# Substitutions in a minibinder against PurS

The target is the archaeal phosphoribosylformylglycinamidine synthase subunit PurS.

Target sequence: MKKFRVEVILKCKRAARDPEGETIRENLLLVHGFKNVESIRTGKYLEFIVKANDVEEAMKEVYRALNELRIFNPVIHELKVSVE

Starting binder sequence: MKKKVELSEKNFEEIIKIGELLAEKEGEKVEEYEIEESDYENYQPIHLYLKNKVIDVYVMEPIIIDGKEVVEVNFFIIEKKEGEAATFYLPLN

Structure prediction before any mutation:
Amino acid sequence: MKKFRVEVILKCKRAARDPEGETIRENLLLVHGFKNVESIRTGKYLEFIVKANDVEEAMKEVYRALNELRIFNPVIHELKVSVE
Amino acid sequence: MKKKVELSEKNFEEIIKIGELLAEKEGEKVEEYEIEESDYENYQPIHLYLKNKVIDVYVMEPIIIDGKEVVEVNFFIIEKKEGEAATFYLPLN
Repeated sequence: MKKFRVEVILKCKRAARDPEGETIRENLLLVHGFKNVESIRTGKYLEFIVKANDVEEAMKEVYRALNELRIFNPVIHELKVSVE
Repeated sequence: MKKKVELSEKNFEEIIKIGELLAEKEGEKVEEYEIEESDYENYQPIHLYLKNKVIDVYVMEPIIIDGKEVVEVNFFIIEKKEGEAATFYLPLN
């Protein structure tokens, strides 16, 4: 088995509230003249070091863990997975 | 761990149909599918094979929405070194 660096980006869905993004836009960007910014979306980055036989297996294992343990909540999150 | 969801033939047909729609959005079609006998007690992944992608389907345990039992179905779409998710809620039949 090899070690893979699996990168995960969790973003709030467009319909879900993102208080951090709202604060950045309203209290920093709009105040300083960046009025053309319509929205900001924040998220989380997770990095997994996983032992697997290939890239696909590594991504599937990470996805399974995120989904089963509800680290990824599909009601409020968008998920992107990539391997370096 | 959690128990596998017993799917009706109708739910299975709905899952395959959604997989075909996801493939069509990518300009592809589902060429084959495989139901894997999972090493996990609570999962039996369905693999949808496209020309350039693989879609893994995970059927999660049922939840209640508006007094109706629905099953959460997660599609994990893989191309090369990238993966994305799409989720659908189906009435449990």

Every structure and every effect on binding described here comes from prediction, not measurement.

## Round 1: F76Y and E84N

In the starting binder, our first parent, the strand residue F76 packs against target M59, Y63 and V81, while E84 forms a salt bridge with target K80. What happens when F76Y adds a hydroxyl and E84N removes a charge?

Result: Computed binding goes down sharply, and no reliable pose emerges. A buried hydroxyl or a missing charge could be responsible, but the pair does not separate them.

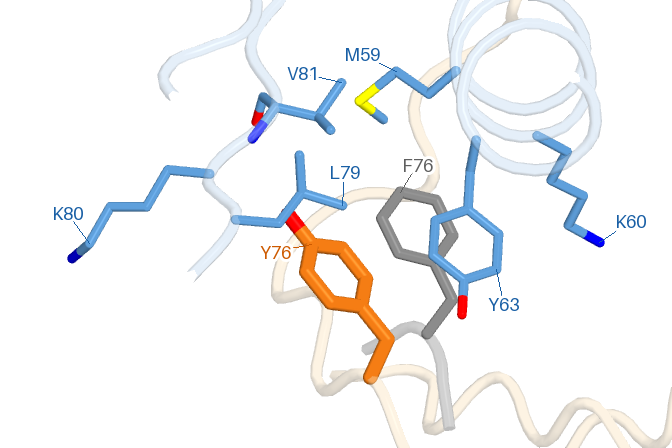
F76Y laid onto the parent's pose near target M59, Y63 and V81, with the old side chain gray, the new one orange and target residues blue. Each close-up shows one of several predicted models, with close polar atoms joined by dashes; the text follows the consensus of the predictions, so the two can differ.

## Round 2: K2P and E72Y

Binder K2 has no lasting target contact, whereas E72, on a strand, pairs with target R70. How do proline and tyrosine fare in their places?

Result: The variant is predicted to bind far worse and cannot be placed with confidence. Tyrosine cannot form the salt bridge, a plausible cost, though proline may contribute.

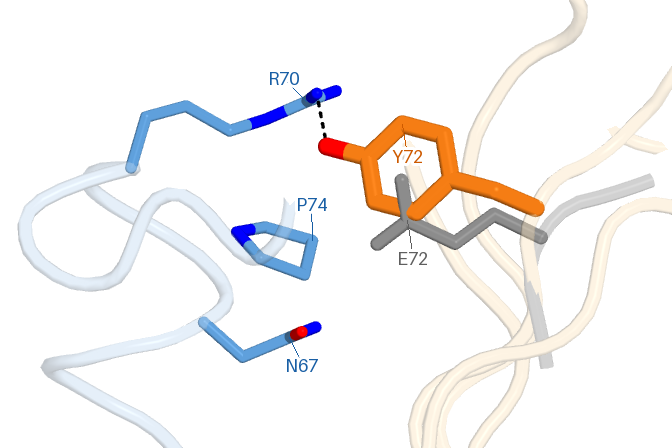
E72Y beside target N67, R70 and P74.

## Round 3: M1N and E82M

Binder M1 makes no steady contact, and E82 only grazes target M59, V81 and S82. Does it matter if they become asparagine and methionine?

Result: Predicted binding is much weaker, with an uncertain pose. The sparse original contacts do not explain this.

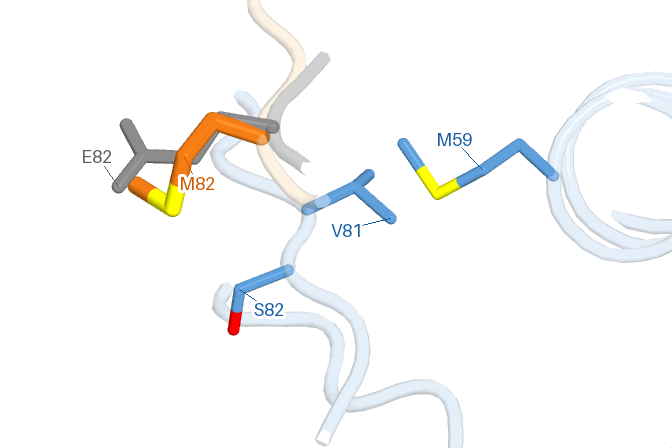
E82M near target M59, V81 and S82.

## Round 4: Y58W and F76E

The binder's strand residues Y58 and F76 both rest on target Y63, with F76 also reaching M59 and V81. What follows from enlarging the first and charging the second?

Result: Computed binding falls steeply, leaving no dependable pose. Glutamate probably suits this nonpolar patch poorly, and tryptophan may crowd it.

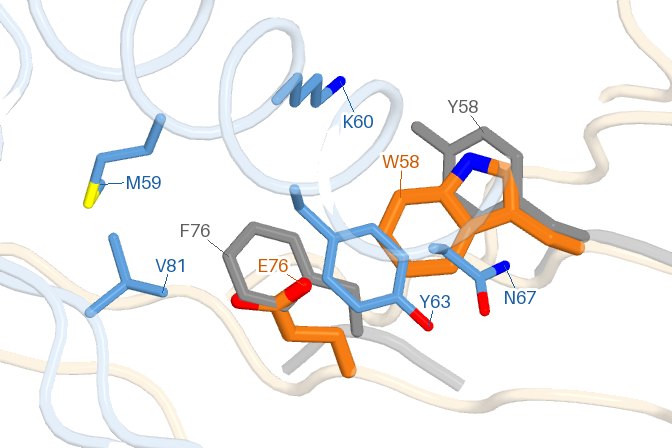
Y58W and F76E on the parent's pose, with target M59, K60, Y63, N67 and V81.

## Round 5: N74I and A85S

Binder N74 hydrogen-bonds to target N67, and A85 on the adjacent strand nestles against target F72 and L79. Can the first become nonpolar and the second polar?

Result: This pair is predicted to bind much worse, and its placement is unresolved. Isoleucine cannot make the side-chain hydrogen bond, and serine brings a hydroxyl to a greasy spot. Either could hurt.

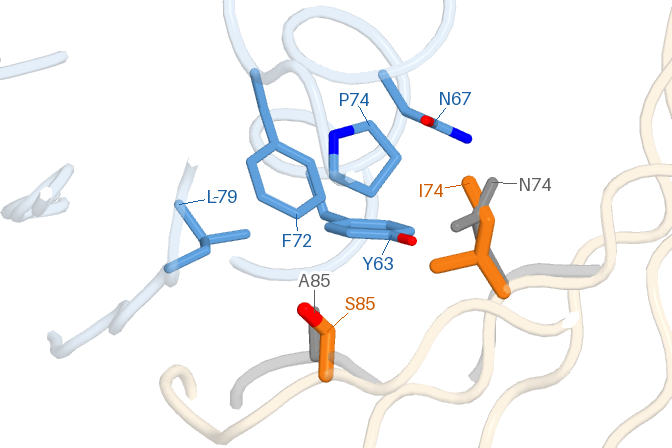
N74I and A85S on the parent's pose, with target N67, F72 and L79.

## Round 6: N74A and Y89V

Here binder N74, the partner of target N67, shrinks to alanine, and Y89, which brushes target P74 and V75, becomes valine. What do smaller side chains bring?

Result: Predicted binding is far weaker, again without a trustworthy pose. Both N74 variants remove the amide, suggesting that it matters, although neither tests it alone.

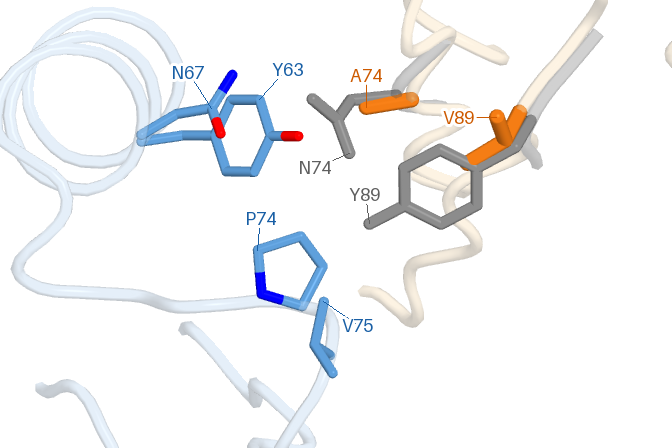
N74A and Y89V on the parent's pose, with target Y63, N67, P74 and V75.

## Round 7: M60V and K81M

In the binder's loops, M60 leans on target N67, while K81 lies against target V55 and makes a backbone hydrogen bond with V83. How do valine and methionine compare?

Result: Computed binding goes down a long way, and no clear pose is found. Valine may be too short to reach, or methionine may unsettle the loop.

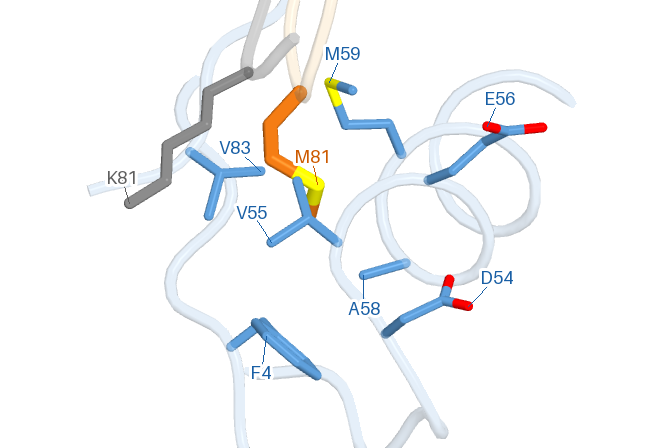
K81M on the parent's pose, near target V55, M59 and V83.

## Round 8: F76Y and N93Q

Binder F76, set against target M59, Y63 and V81, again becomes tyrosine. What happens when it is paired with N93Q, at a terminal position with no steady contact?

Result: Predicted binding is far stronger, and this variant becomes the parent. Y76 packs against target Y63, N67, F72 and L79 and hydrogen-bonds to N67, while Q93 stays uninvolved.

Nearby contacts shift too. Binder E36 gains a salt bridge with target R64, Y49 hydrogen-bonds to target K60, and Y58 moves from target Y63 to N67. Binder Y40 loses its hydrogen bond to target R64, and I78 leaves target E56.

Tyrosine, offering both a ring and a polar tip, is the likely contributor, though it is not isolated. Round 1 now points toward E84N or that particular combination.

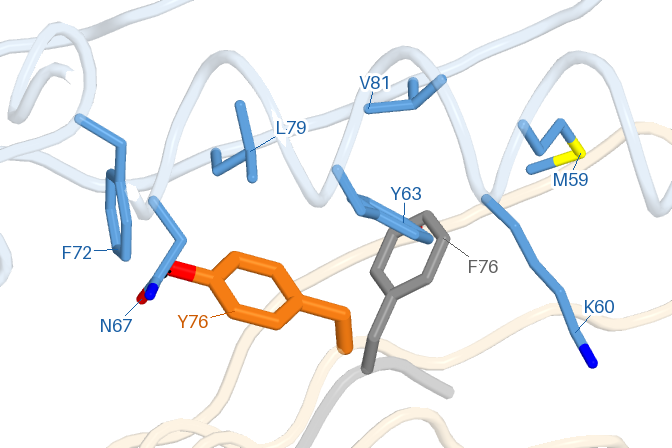
F76Y among target M59, Y63, N67, F72 and L79.

## Round 9: K80G and A86K

The binder's loop residue K80 lightly touches target V55 and M59, and its strand residue A86 has no steady contact. What comes of glycine at the first and lysine at the second?

Result: Computed binding goes up, and both substitutions join the parent. The contacts are essentially unchanged and offer no explanation. Glycine might ease the loop's turn.

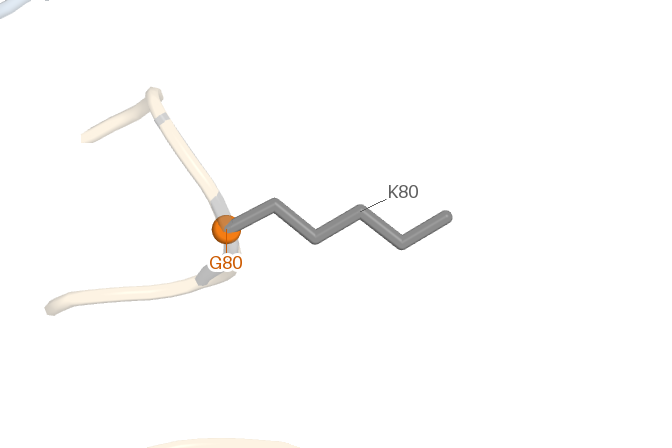
K80G, with no target residue close enough to be drawn.

## Round 10: V54S and E84S

Binder V54 skims target E56 and K60. Binder E84 pairs with target K80 and now also makes a backbone hydrogen bond to target Y63. What does serine do at both sites?

Result: Predicted binding is about the same, so the parent stays. S54 hydrogen-bonds to target E56, and binder I78 returns to that residue. S84 keeps the backbone bond but loses the salt bridge. Gains may offset the loss, or the bridge may matter little.

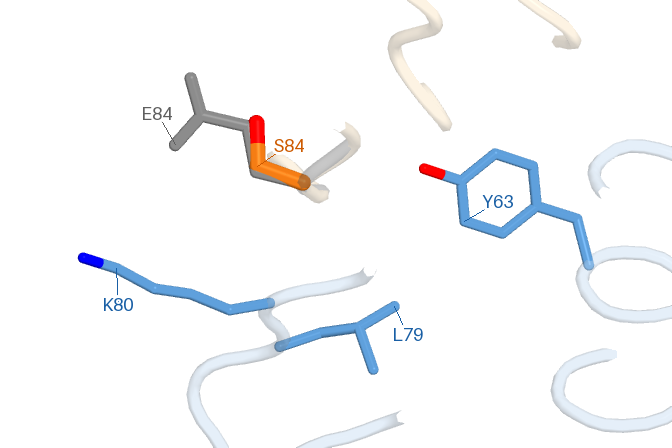
E84S beside target Y63, L79 and K80.

## Round 11: E36M and E84R

The binder's loop residue E36 pairs with target R64, as E84 does with target K80. What if one turns neutral and the other positive?

Result: The design is predicted to bind far worse. Both salt bridges vanish, along with the bond from binder Y49 to target K60, though R84 keeps its backbone bond. Since round 10 tolerates losing the bridge at 84, the likelier causes are losing E36 or placing arginine near a lysine.

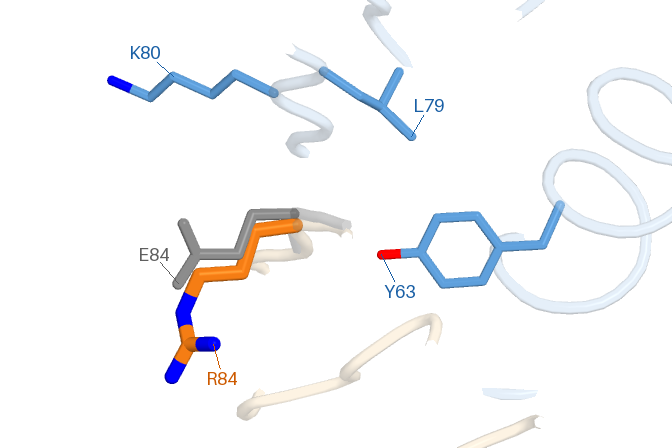
E84R beside target Y63, L79 and K80.

## Round 12: Y58F and A85S

Binder Y58 lies against target R64 and N67, and A85 against target F72 and L79. How does removing a hydroxyl from one and adding it to the other play out?

Result: Computed binding drops heavily. Both residues keep their packing, F58 adds target Y63, and binder Y40 engages target R64. However, target K60 loses its hydrogen bond with binder Y49 and its salt bridge with D56, which may outweigh those gains. A85S also appears in round 5, making it suspect but not proven.

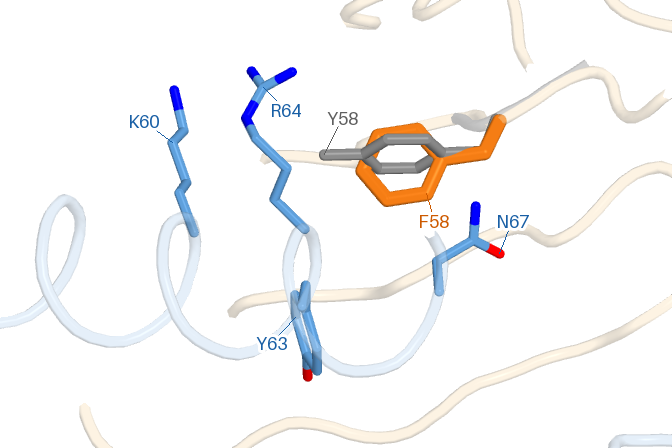
Y58F with target K60, Y63, R64 and N67.

## Round 13: Y43W and V54R

In a binder loop, Y43 packs against and hydrogen-bonds to target E68, while V54 sits at the fringe of target E56 and K60. What do larger side chains do here?

Result: Predicted binding is weaker. W43 hardly reaches target E68, and binder Y49 loses its bond to target K60. New packing, of R54 on target E56 and binder E72 on target P74, apparently fails to compensate.

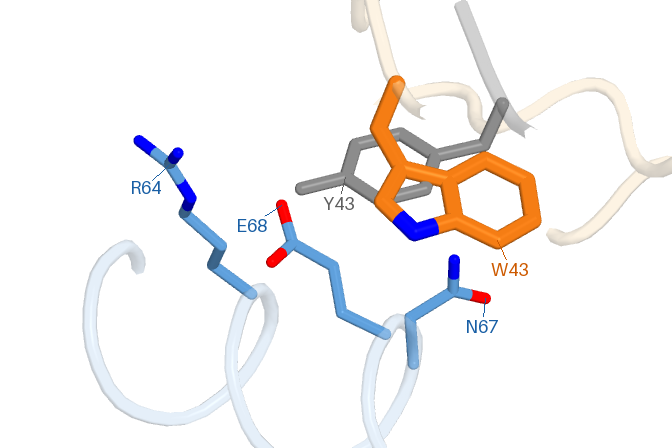
Y43W near target R64, N67 and E68.

## Round 14: Y76H and I77F

Binder Y76 spans target Y63, N67, F72 and L79, and I77 bonds through its backbone to target Y63. Can histidine and phenylalanine fill these roles?

Result: Computed binding goes down markedly. H76 still hydrogen-bonds to target N67 but no longer packs against it or L79, and F77 retains the backbone bond. Despite added packing elsewhere, binder D56 loses its bridge to target K60. The smaller ring may fill the site poorly, though F77 could also contribute.

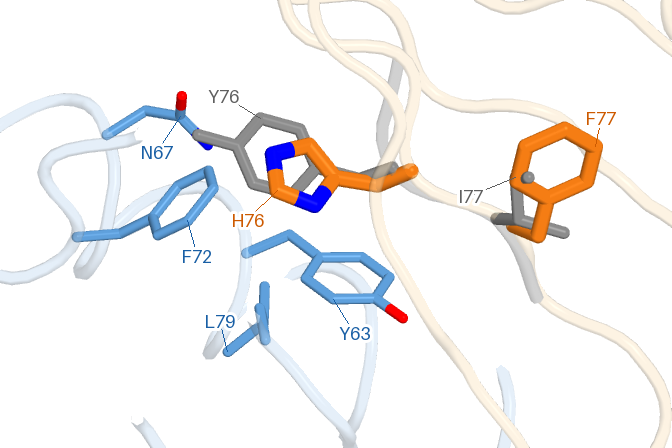
Y76H and I77F with target Y63, N67, F72 and L79.

## Round 15: I78D and K81R

Binder I78 packs against target M59, K60 and Y63, and K81 meets target V55 and V83. What is the effect of aspartate and arginine here?

Result: The variant is predicted to bind much worse and has no convincing pose. Charge on a largely nonpolar patch seems the likelier problem, although the other K81 variant also fares badly.

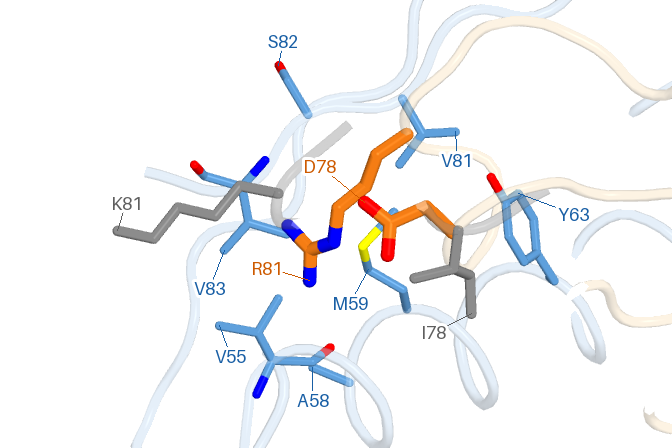
I78D and K81R on the parent's pose, with target V55, M59, Y63 and V83.

## Round 16: Y49F and E82Y

The binder's strand residue Y49 hydrogen-bonds to target K60, while E82 grazes target M59, V81 and S82. How does the design respond to phenylalanine and tyrosine?

Result: Predicted binding is far weaker. Y82 packs against target S82, but F49, lacking a hydroxyl, scarcely meets target K60. Binder D56 loses its bridge to that lysine, and binder K81 leaves target V55. The lost polar contacts are a plausible cause, though round 3 also casts suspicion on replacing E82.

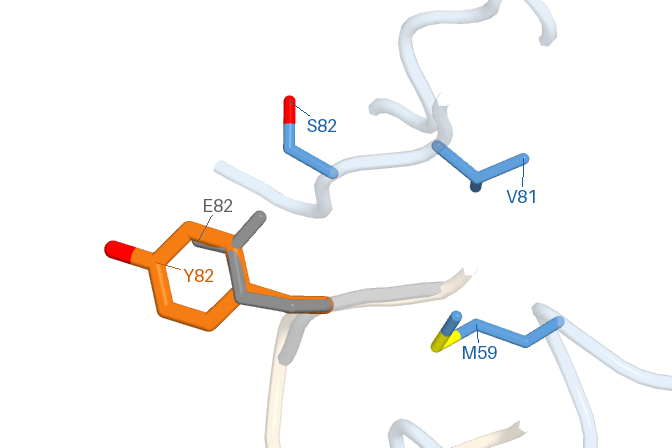
E82Y near target M59, V81 and S82.

## Round 17: Y76F and G80K

Binder Y76 packs around and hydrogen-bonds to target N67, and G80 lies lightly by target V55 and M59. What happens when both return to their starting identities?

Result: Computed binding goes down sharply, and the pose becomes uncertain. This fits a role for the tyrosine hydroxyl, the glycine or both.

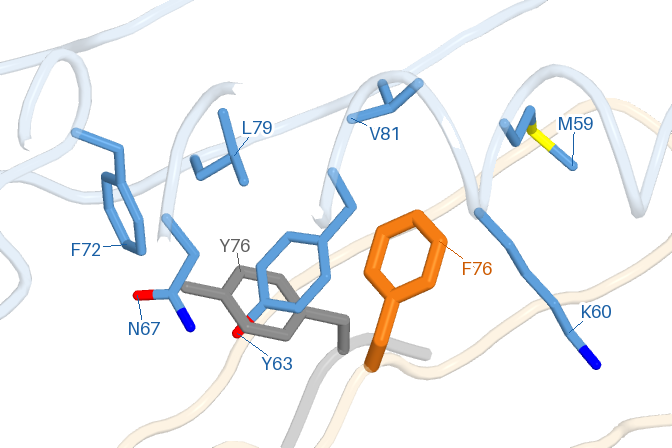
Y76F among target M59, Y63, N67, F72 and L79.

## Round 18: V54K and T87F

Binder V54 borders target E56 and K60, and the strand residue T87 rests on target P74. How are lysine and phenylalanine received?

Result: This variant is predicted to bind far worse, with no settled pose. Phenylalanine may be too bulky, and a positive residue at 54, as in round 13, may be repelled by target K60.

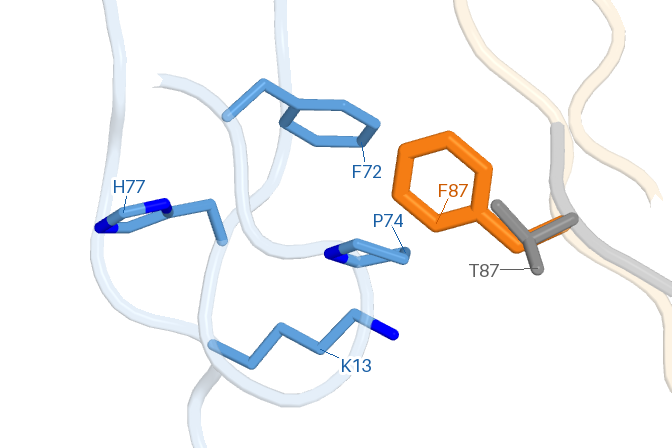
T87F on the parent's pose, near target F72, P74 and H77.

## What this target wants from a binder

The best design is the round 9 parent, carrying F76Y, K80G, A86K and N93Q. Its modelled interface is confident, and it is predicted to bind far better than the start.

Final binder sequence: MKKKVELSEKNFEEIIKIGELLAEKEGEKVEEYEIEESDYENYQPIHLYLKNKVIDVYVMEPIIIDGKEVVEVNFYIIEGKEGEAKTFYLPLQ

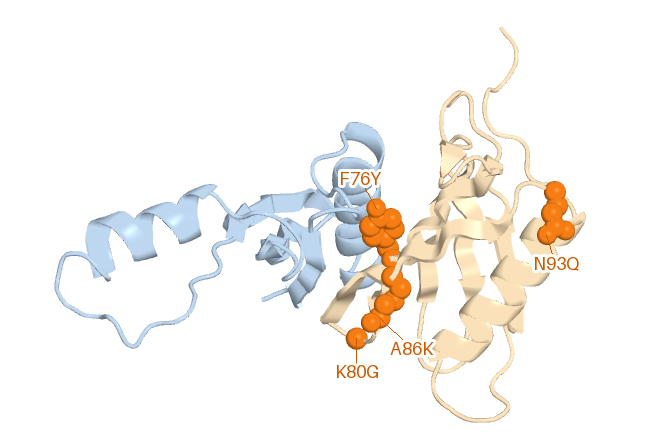
The final complex, with the target pale blue, the binder pale orange and the side chains that differ from the start as orange spheres.

The predictions favor a nonpolar center with well-placed polar groups. Binder Y76 covers target Y63, F72 and L79 while hydrogen-bonding to N67, as binder N74 also does. Around it, the binder keeps Y58, M60 and hydrophobic I78 against the target helix, and compact A85 and T87 against the target's F72 and P74 loop. Binder K81 and G83 pair through their backbones with the target strand, next to a glycine at binder position 80.

At the rim, the predictions favor acids facing basic residues: binder E36, D56 and E72 opposite target R64, K60 and R70. Tyrosines at binder 43 and 49 supply hydrogen bonds to target E68 and K60, while serines at 54 and 84 are tolerated together.

Because every substitution comes paired, the warnings are inferences. The predictions argue against acids at binder 76 or 78, positive charge at 54 or 84, serine at 85, bulk at 87, replacing K81 or E82, and removing the polar groups that hold target K60 and N67.